The target was a DUF4279 domain-containing protein from Lysobacter: MHQGEVYFRIWGDGFDPDLVTERTGLLPTRVARRGHPTPRHSAWVLSSGKIEGELIDVYALSNGLVAQLAEHTGTLRALIQEHDLSAVLQVVLRFSKDPAISMPAVGFESFTVAFLAGIGASIDVDTYQAG

The starting antibody Fv, numbered sequentially along each chain, was: VH: EVQLQQSGPELVKPGASVKMSCKASGYDFIRHFMHWVKQKPGQGLEWIGYILAYDDHAKYNEKFKGKATLTSDKSSSTAYMELSSLASEDSAVYYCARLNLHHGKAYWGQGTLVTVSA VL: NIMMTQSPSSLAVSAGEKVTMSCKSSQSLLLKDLGKNSLAWYQQKPGQSPKLLIYWASTRQSGVPDRFTGSGSGTDFTLTISSVQAEDLAVYYCHQYKRGHTFGGGTKLEIK

The two are predicted to dock like this:
Amino acid sequence: MHQGEVYFRIWGDGFDPDLVTERTGLLPTRVARRGHPTPRHSAWVLSSGKIEGELIDVYALSNGLVAQLAEHTGTLRALIQEHDLSAVLQVVLRFSKDPAISMPAVGFESFTVAFLAGIGASIDVDTYQAG
Amino acid sequence: EVQLQQSGPELVKPGASVKMSCKASGYDFIRHFMHWVKQKPGQGLEWIGYILAYDDHAKYNEKFKGKATLTSDKSSSTAYMELSSLASEDSAVYYCARLNLHHGKAYWGQGTLVTVSA
Amino acid sequence: NIMMTQSPSSLAVSAGEKVTMSCKSSQSLLLKDLGKNSLAWYQQKPGQSPKLLIYWASTRQSGVPDRFTGSGSGTDFTLTISSVQAEDLAVYYCHQYKRGHTFGGGTKLEIK
């Protein structure tokens, strides 16, 4: 079985993640709050959740996240610039070693790419072979 | 309809603590910040802090750290504020409010009068 | 922290007159990418809780009469009542919500 997760992460030094929740109305899956000395960064994360299966549909997972986020493009861009934040759409895949299971496709719809570009976000894909 | 019903007036002695409540109805309590605001008699409004029941995280105005403690109960849709080490300057009306100003929404409780008297 | 200063602290006018009151912030309330100012105005009548009148500096809340107008940007904001009615007797507060939350000291409006 493959494992996968797609999440959207906003992070930076010293910002309050509650601002994202307050201004968008979206509840995060998780937050990290800056500590002294660690963690150095605060973060706001909206995740698809961890999925296990023979098929990991990265298009569906990313589309689901972006459907929630896209109406907040202006608010998110303002927060990112006001607080000098970074934003990423993160894909994490752990591939089964079973040769009978096909590898998942990785790709993104034009709507997803346009949203991320509109807020200055990147895409990052981490791939691992299950143990 | 959104309603915030606060607990009744409190008459307390200096040095004591008081815990007041704000019961929310007509909306999803856990999804919205609950703010607390102080108003001394004949004076203006002063922000104390907020709590989000979703994760029980509270944020405070620095002036009220150590004085106010914000908690919530998801099952009863109720927010609480406890004031400790009461002194005469703590005599005020205390409001709870749901403030979603990015969306033009504001709902205020009726206020809880706290009177600190020897 | 963003400081808020209101003026005047009080004023009295006759019904039907125009009233203007000022709110100043120590830092800009403009969210440049949105083109909006994080500034609200409240009305508090005697014995009542505050009531939202204006948000985003100039957007009237639903049900607020047209005689209430919010204006200004950056650090300088104004609430104008074009023709004061008897029911407008209240204290008016501005409120910044860009970073944390700060209320102005209030402007008390009396009707002669």
């Amino acid at each position: 079985m493959h494992q996968g997760e797609v999440y959207f992460r906003i992070w930076g030094d010293g910002f309050d993640p509650d601002l994202v929740t307050e201004r968008t109305g979206l509840l995060p899956t998780r937050v990290a709050r800056r500590g002294h000395p660690t963690p150095r960064h605060s973060a706001w994360v909206l995740s698809s959740g961890k999925i296990e299966g023979e098929l990991i549909d990265v298009y569906a997972l990313s589309n689901g996240l972006v459907a929630q986020l896209a109406e907040h493009t202006g608010t998110l861009r303002a927060l990112i610039q006001e607080h000098d934040l970074s934003a990423v759409l993160q894909v994490v895949l752990r591939f089964s070693k079973d040769p009978a299971i096909s590898m998942p496709a990785v790709g993104f719809e034009s709507f997803t790419v346009a949203f991320l570009a509109g807020i200055g976000a990147s895409i990052d894909v981490d791939t691992y072979q299950a143990g | 309809e959104v309603q915030l019903q606060q607990s009744g007036p409190e008459l307390v002695k200096p040095g004591a603590s008081v815990k007041m409540s704000c019961k929310a109805s007509g909306y999803d309590f856990i999804r919205h910040f609950m703010h607390w605001v102080k108003q001394k008699p004949g004076q203006g409004l002063e922000w104390i802090g907020y709590i989000l029941a979703y994760d029980d995280h509270a944020k405070y105005n620095e002036k009220f750290k150590g004085k106010a403690t914000l908690t919530s109960d998801k099952s009863s849709s109720t927010a609480y504020m406890e004031l400790s080490s009461l002194a005469s300057e703590d005599s005020a009306v205390y409001y709870c409010a749901r403030l979603n100003l990015h969306h033009g929404k504001a709902y205020w409780g009726q206020g809880t009068l706290v009177t600190v008297s020897a | 922290n963003i400081m808020m200063t209101q003026s005047p602290s009080s004023l009295a006018v006759s019904a039907g007159e125009k009233v203007t009151m000022s709110c100043k912030s120590s830092q800009s309330l403009l969210l440049k990418d949105l083109g909006k100012n994080s500034l609200a105005w409240y009305q508090q009548k005697p014995g009542q809780s505050p009531k939202l009148l204006i948000y985003w500096a100039s957007t009237r809340q639903s049900g607020v009469p047209d005689r209430f107008t919010g204006s200004g940007s950056g650090t300088d904001f104004t609430l104008t009542i074009s023709s004061v009615q008897a029911e407008d007797l209240a204290v008016y507060y501005c409120h910044q919500y860009k970073r944390g939350h700060t209320f102005g000291g209030g402007t008390k409006l009396e009707i002669k």

All structures were generated by a model, and effects on binding were predicted by scoring them, not measured.

## Round 1

VH Y54H was paired with VL D33E. In CDR-H2, Tyr54 had rested against target Leu27 and Pro28 and hydrogen-bonded to the latter's backbone, while Asp33 in CDR-L1 had touched target Ala78. The pair was superior by the score and became the incumbent.

VH His54 kept the backbone bond and the Leu27 contact. VL Glu33 added a salt bridge to target Arg77 and contact with Gln81. Glutamate's extra methylene probably helped it reach along this helix, although neither replacement was tested alone.

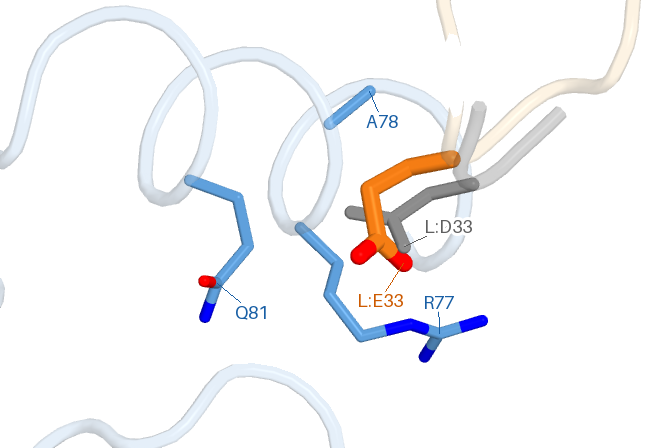
VL D33E beside target Arg77, Ala78 and Gln81, with the old side chain gray, the new one orange and target residues blue. Here and below, any dashes link polar atoms that lie close in one sampled model; some don't hold up in repeat predictions, and the text doesn't count them.

## Round 2

VH R31L was combined with VL L31K, L34H and H101R. VH Arg31 had touched target Leu27. In VL, Leu31 had contacted target Arg23, Leu34 had covered target Gly74 and Ala78, and His101 had hydrogen-bonded to target Glu22.

The variant was far inferior by the score and could not be placed reliably. A lysine near target Arg23 may have been repelled, but any of the replacements could have contributed.

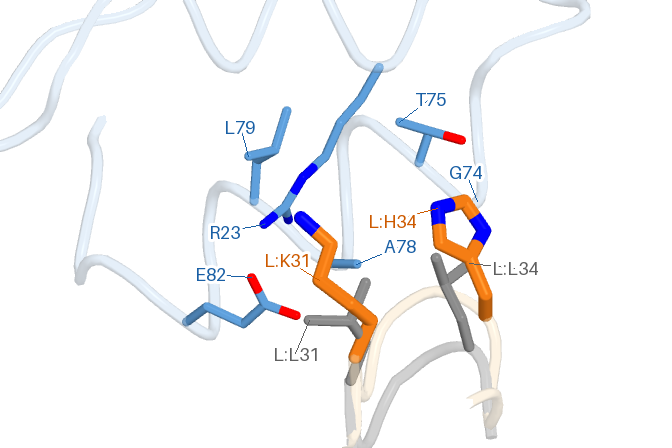
VL L34H and L31K, overlaid on the earlier pose, with target Arg23, Gly74, Thr75, Ala78, Leu79 and Glu82.

## Round 3

VH H57K accompanied VL L31E, K98Y and R99T. VH His57 had lain against target Arg33. VL Leu31 had touched target Arg23, VL Lys98 had made a backbone hydrogen bond with it, and VL Arg99 had lacked a consistent partner.

By the score, this set was greatly inferior. No dependable pose emerged, so repulsion between VH Lys57 and target Arg33 remained only one possible cause.

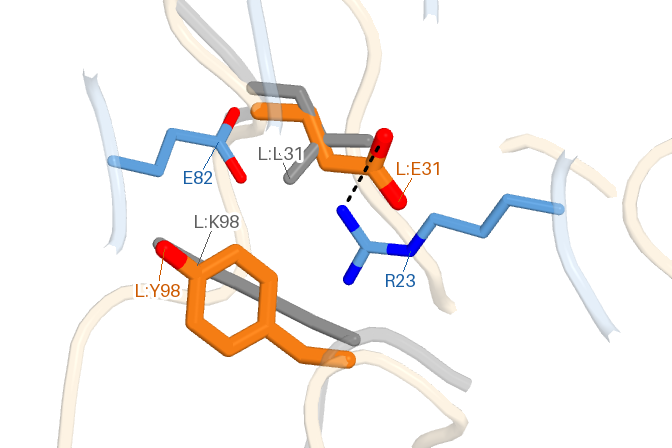
VL K98Y and L31E with target Arg23 and Glu82.

## Round 4

VH H57Q and H103D replaced the histidine against target Arg33 and a CDR-H3 histidine that had grazed target Arg23, Thr24 and Gly25. The incumbent remained far superior by the score. The variant's placement was uncertain, though drawing a charged aspartate away from water could have been costly.

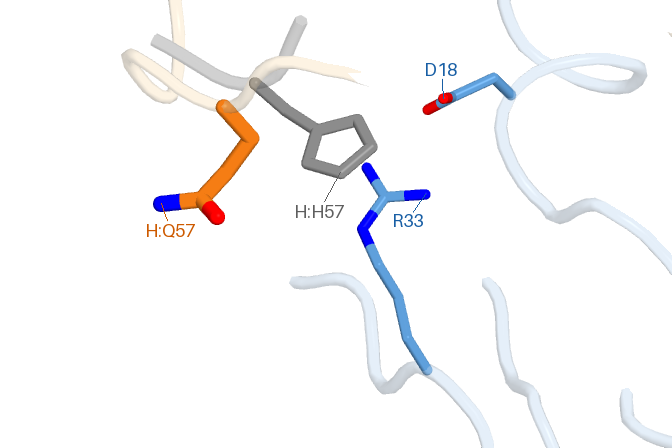
VH H57Q with target Asp18 and Arg33.

## Round 5

VH H102F changed a CDR-H3 histidine that had both leaned on and hydrogen-bonded to target Arg23. This lone replacement proved superior by the score and was kept.

VH Phe102 stayed against Arg23 without the hydrogen bond, and VL Leu31 lost its packing there. A nonpolar ring plausibly suited the arginine's long chain and flat cationic end better than imidazole did.

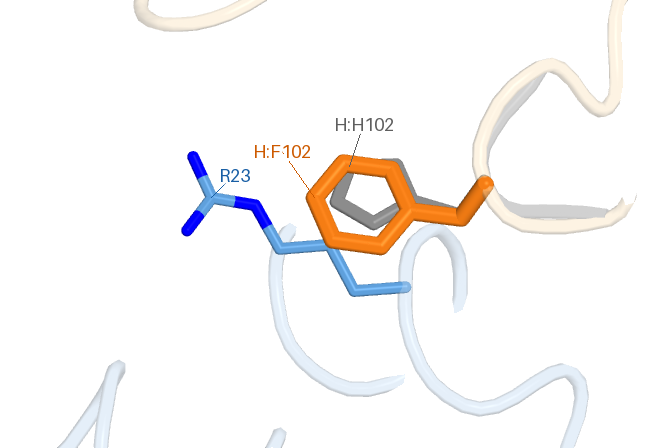
VH H102F with target Arg23.

## Round 6

VH Y50H and L52V shortened two CDR-H2 side chains. Tyr50 had pressed against target Asp18 and hydrogen-bonded to it, whereas Leu52 had only brushed target Thr21 and Leu27. The result was far inferior by the score and was discarded.

Modelling gave no trustworthy arrangement. Histidine may have been too short to reach the target carboxylate, but its effect could not be separated from valine's.

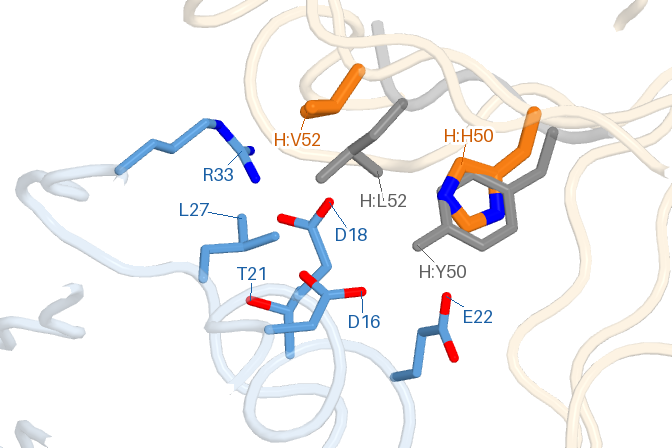
VH Y50H and L52V with target Asp16, Asp18, Thr21, Glu22, Leu27 and Arg33.

## Round 7

VH Y50F removed the hydroxyl from the tyrosine bonded to target Asp18, and VH F102H restored histidine against target Arg23. Together they were markedly inferior by the score.

Both rings still touched their partners, but VH Phe50 made no hydrogen bond, and VH His54 lost its bond to target Pro28. A new bond from VH His57 to target Asp18 apparently did not compensate. The setback seemed too large for a simple reversal of round 5, suggesting that the hydroxyl mattered.

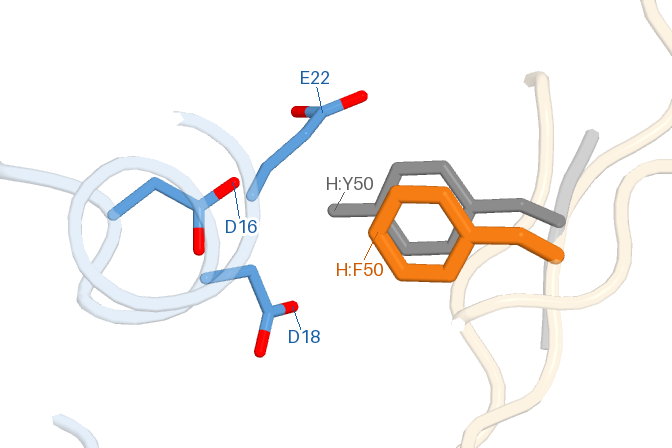
VH Y50F with target Asp16, Asp18 and Glu22.

## Round 8

VH F33S was tried with VL K98T. Phe33 in CDR-H1 had spanned target Asp18, Thr21 and Glu22, and Lys98 in CDR-L3 had formed a backbone hydrogen bond with target Arg23.

The score rated the pair far inferior, and its pose was unresolved. Serine probably left a gap over the target helix, although the VL replacement may also have hurt.

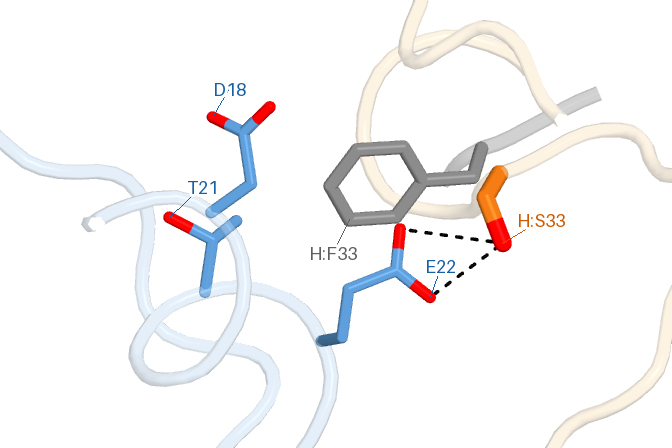
VH F33S with target Asp18, Thr21 and Glu22.

## Round 9

VH R31Y replaced a CDR-H1 arginine that, in the incumbent, touched target Leu27 and hydrogen-bonded to the backbone of target Gly25. On its own, it made the design far inferior by the score.

Tyrosine preserved the packing but not the bond. Arginine's flexible reach and hydrogen-bond donors thus appeared important at this target loop.

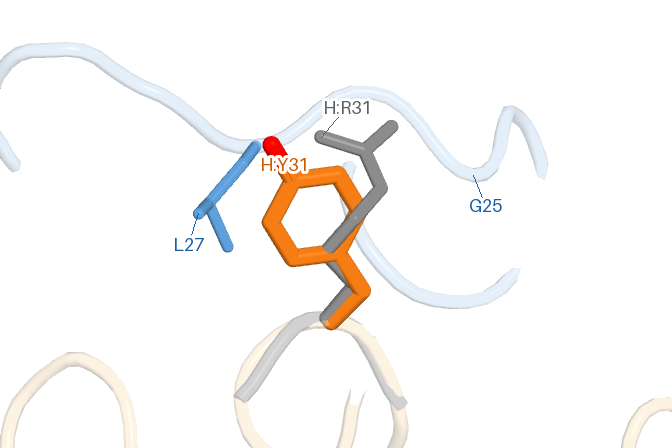
VH R31Y with target Gly25 and Leu27.

## Round 10

VL G35K added a charged side chain at a CDR-L1 position with no persistent target contact. The two designs were comparable by the score, so the incumbent stayed. Lysine found no partner either, presumably because it lay outside the interface.

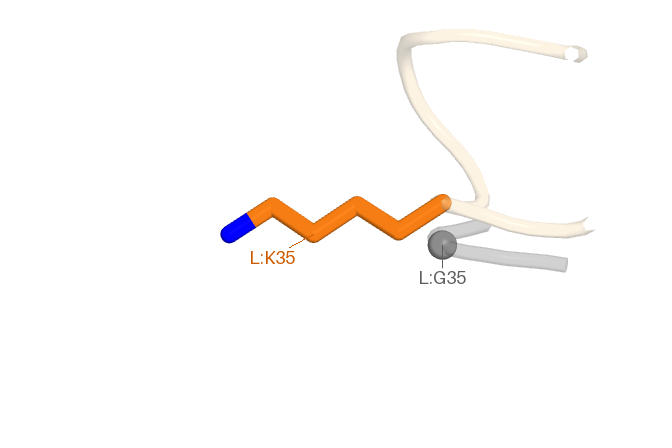
VL G35K, with no target residue near enough to draw.

## Round 11

VH F102E and VL H101E replaced, respectively, the ring against target Arg23 and the histidine hydrogen-bonded to target Glu22. The variant was inferior by the score and was dropped.

VH Glu102 still touched Arg23, but both new carboxylates sat close to target Glu22. Repulsion likely outweighed any attraction to the arginine.

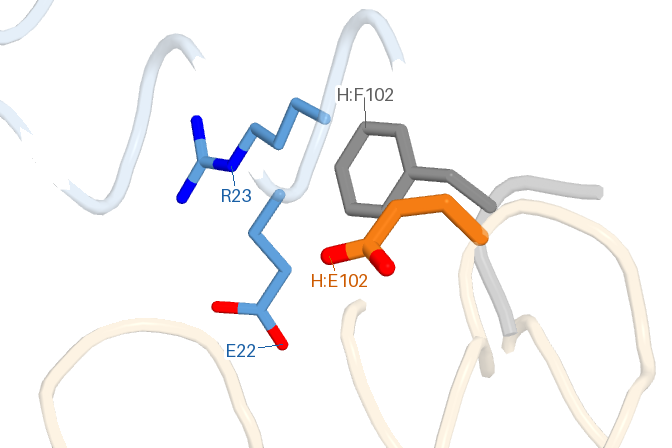
VH F102E with target Glu22 and Arg23.

## Round 12

VH H103F came with VL L31D, K98R and H101Y. VH His103 and VL Lys98 had each made a backbone-mediated hydrogen bond with target Arg23. VL Leu31 had skimmed target Arg23 and Glu82, and VL His101 had bonded to target Glu22. Superior by the score, this combination became the incumbent.

VH Phe103 traded its bond for packing along target Arg23, Thr24 and Gly25. VL Tyr101 and Arg98 preserved the existing bonds, and Arg98 added a salt bridge to target Glu82. The added contacts may have offset placing VL Asp31 near that same negative charge, but individual contributions were unresolved.

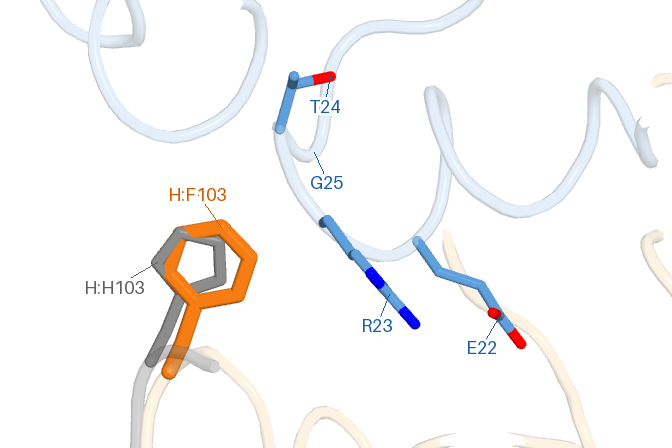
VH H103F with target Glu22, Arg23, Thr24 and Gly25.

## Round 13

VH F103W enlarged the ring lying along target Arg23 to Gly25, while VL D31T removed the charge near target Glu82. The pair came out inferior by the score.

VH Trp103 packed only against target Thr24, and VL Thr31 made glancing contact with target Ala78. The bulkier indole perhaps fitted poorly enough to outweigh any relief of repulsion.

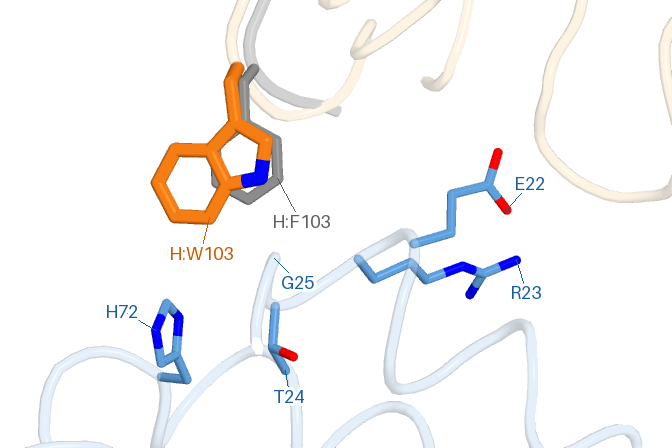
VH F103W with target Glu22, Arg23, Thr24, Gly25 and His72.

## Round 14

VH K105E in CDR-H3 and VL S38F in CDR-L1 altered residues that had made no lasting target contact. The score judged the variant superior, and both replacements were carried forward.

VL Phe38 reached target Arg23, while VH Glu105 remained unpartnered. Hydrogen bonds appeared from VH Tyr50 to target Asp16 and from VH Asn100 to the target Glu22 backbone, although packing against target Gly25 and Gly74 was lost. Another ring beside Arg23 was a plausible benefit, but the charge reversal could have acted indirectly.

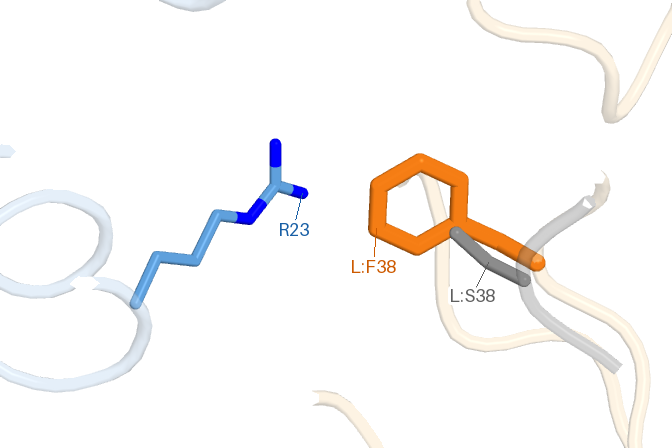
VL S38F with target Arg23.

## Round 15

VL R99N replaced a CDR-L3 arginine that by now formed a salt bridge with target Glu82. The variant was essentially level by the score, and arginine was retained. Asparagine made no stable contact, suggesting that the bridge was dispensable, perhaps because VL Arg98 already engaged that glutamate.

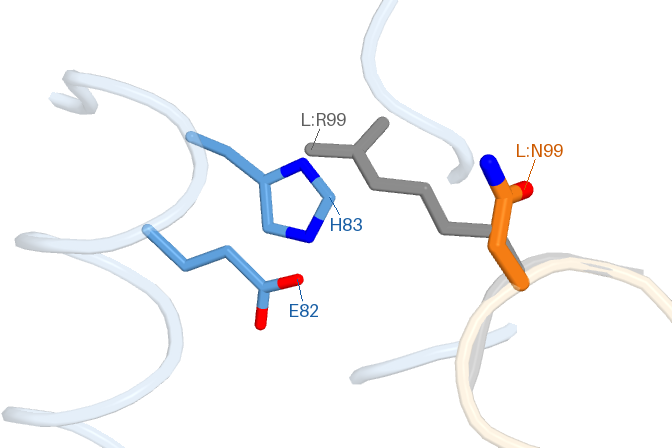
VL R99N with target Glu82 and His83.

## Final design and predicted preferences

The round 14 design was the best overall, far superior to the start by the score, with a confidently modelled interface. It carried VH Y54H, H102F, H103F and K105E, and VL L31D, D33E, S38F, K98R and H101Y.

Its sequence was: VH: EVQLQQSGPELVKPGASVKMSCKASGYDFIRHFMHWVKQKPGQGLEWIGYILAHDDHAKYNEKFKGKATLTSDKSSSTAYMELSSLASEDSAVYYCARLNLFFGEAYWGQGTLVTVSA VL: NIMMTQSPSSLAVSAGEKVTMSCKSSQSLLDKELGKNFLAWYQQKPGQSPKLLIYWASTRQSGVPDRFTGSGSGTDFTLTISSVQAEDLAVYYCHQYRRGYTFGGGTKLEIK

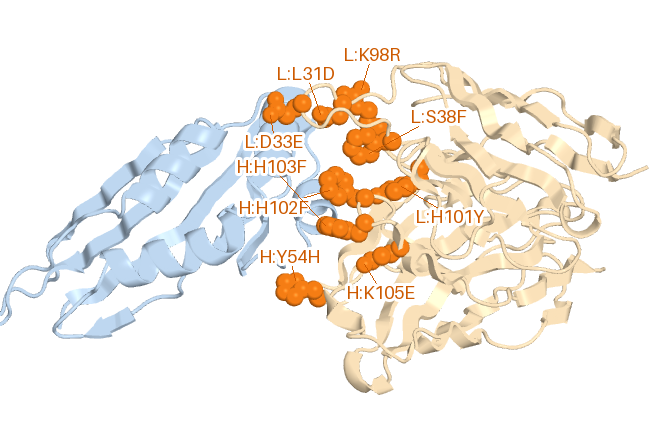
The final complex, with the target pale blue, the binder pale orange and side chains differing from the start as orange spheres.

The predictions favored phenylalanines around target Arg23, most clearly at VH 102 and, within combined replacements, at VH 103 and VL 38. They also favored keeping VH Arg31 at the target Gly25 backbone, VH Phe33 over the adjoining helix, and VH Tyr50 bonded to target Asp16 and Asp18. Preferred designs matched VL Glu33 with target Arg77, VL Arg98 with target Glu82, and a neutral hydrogen-bonding residue at VL 101 with target Glu22. VH His57 remained against target Arg33, while the salt bridges from VH Asp55 and Lys59 to target Arg33 and Asp16 went untested.

The predictions disfavored tyrosine at VH 31. Less certainly, since the replacements came in groups, they argued against shrinking VH Phe33, removing the VH Tyr50 hydroxyl, enlarging VH Phe103 to tryptophan, or placing carboxylates beside target Glu22.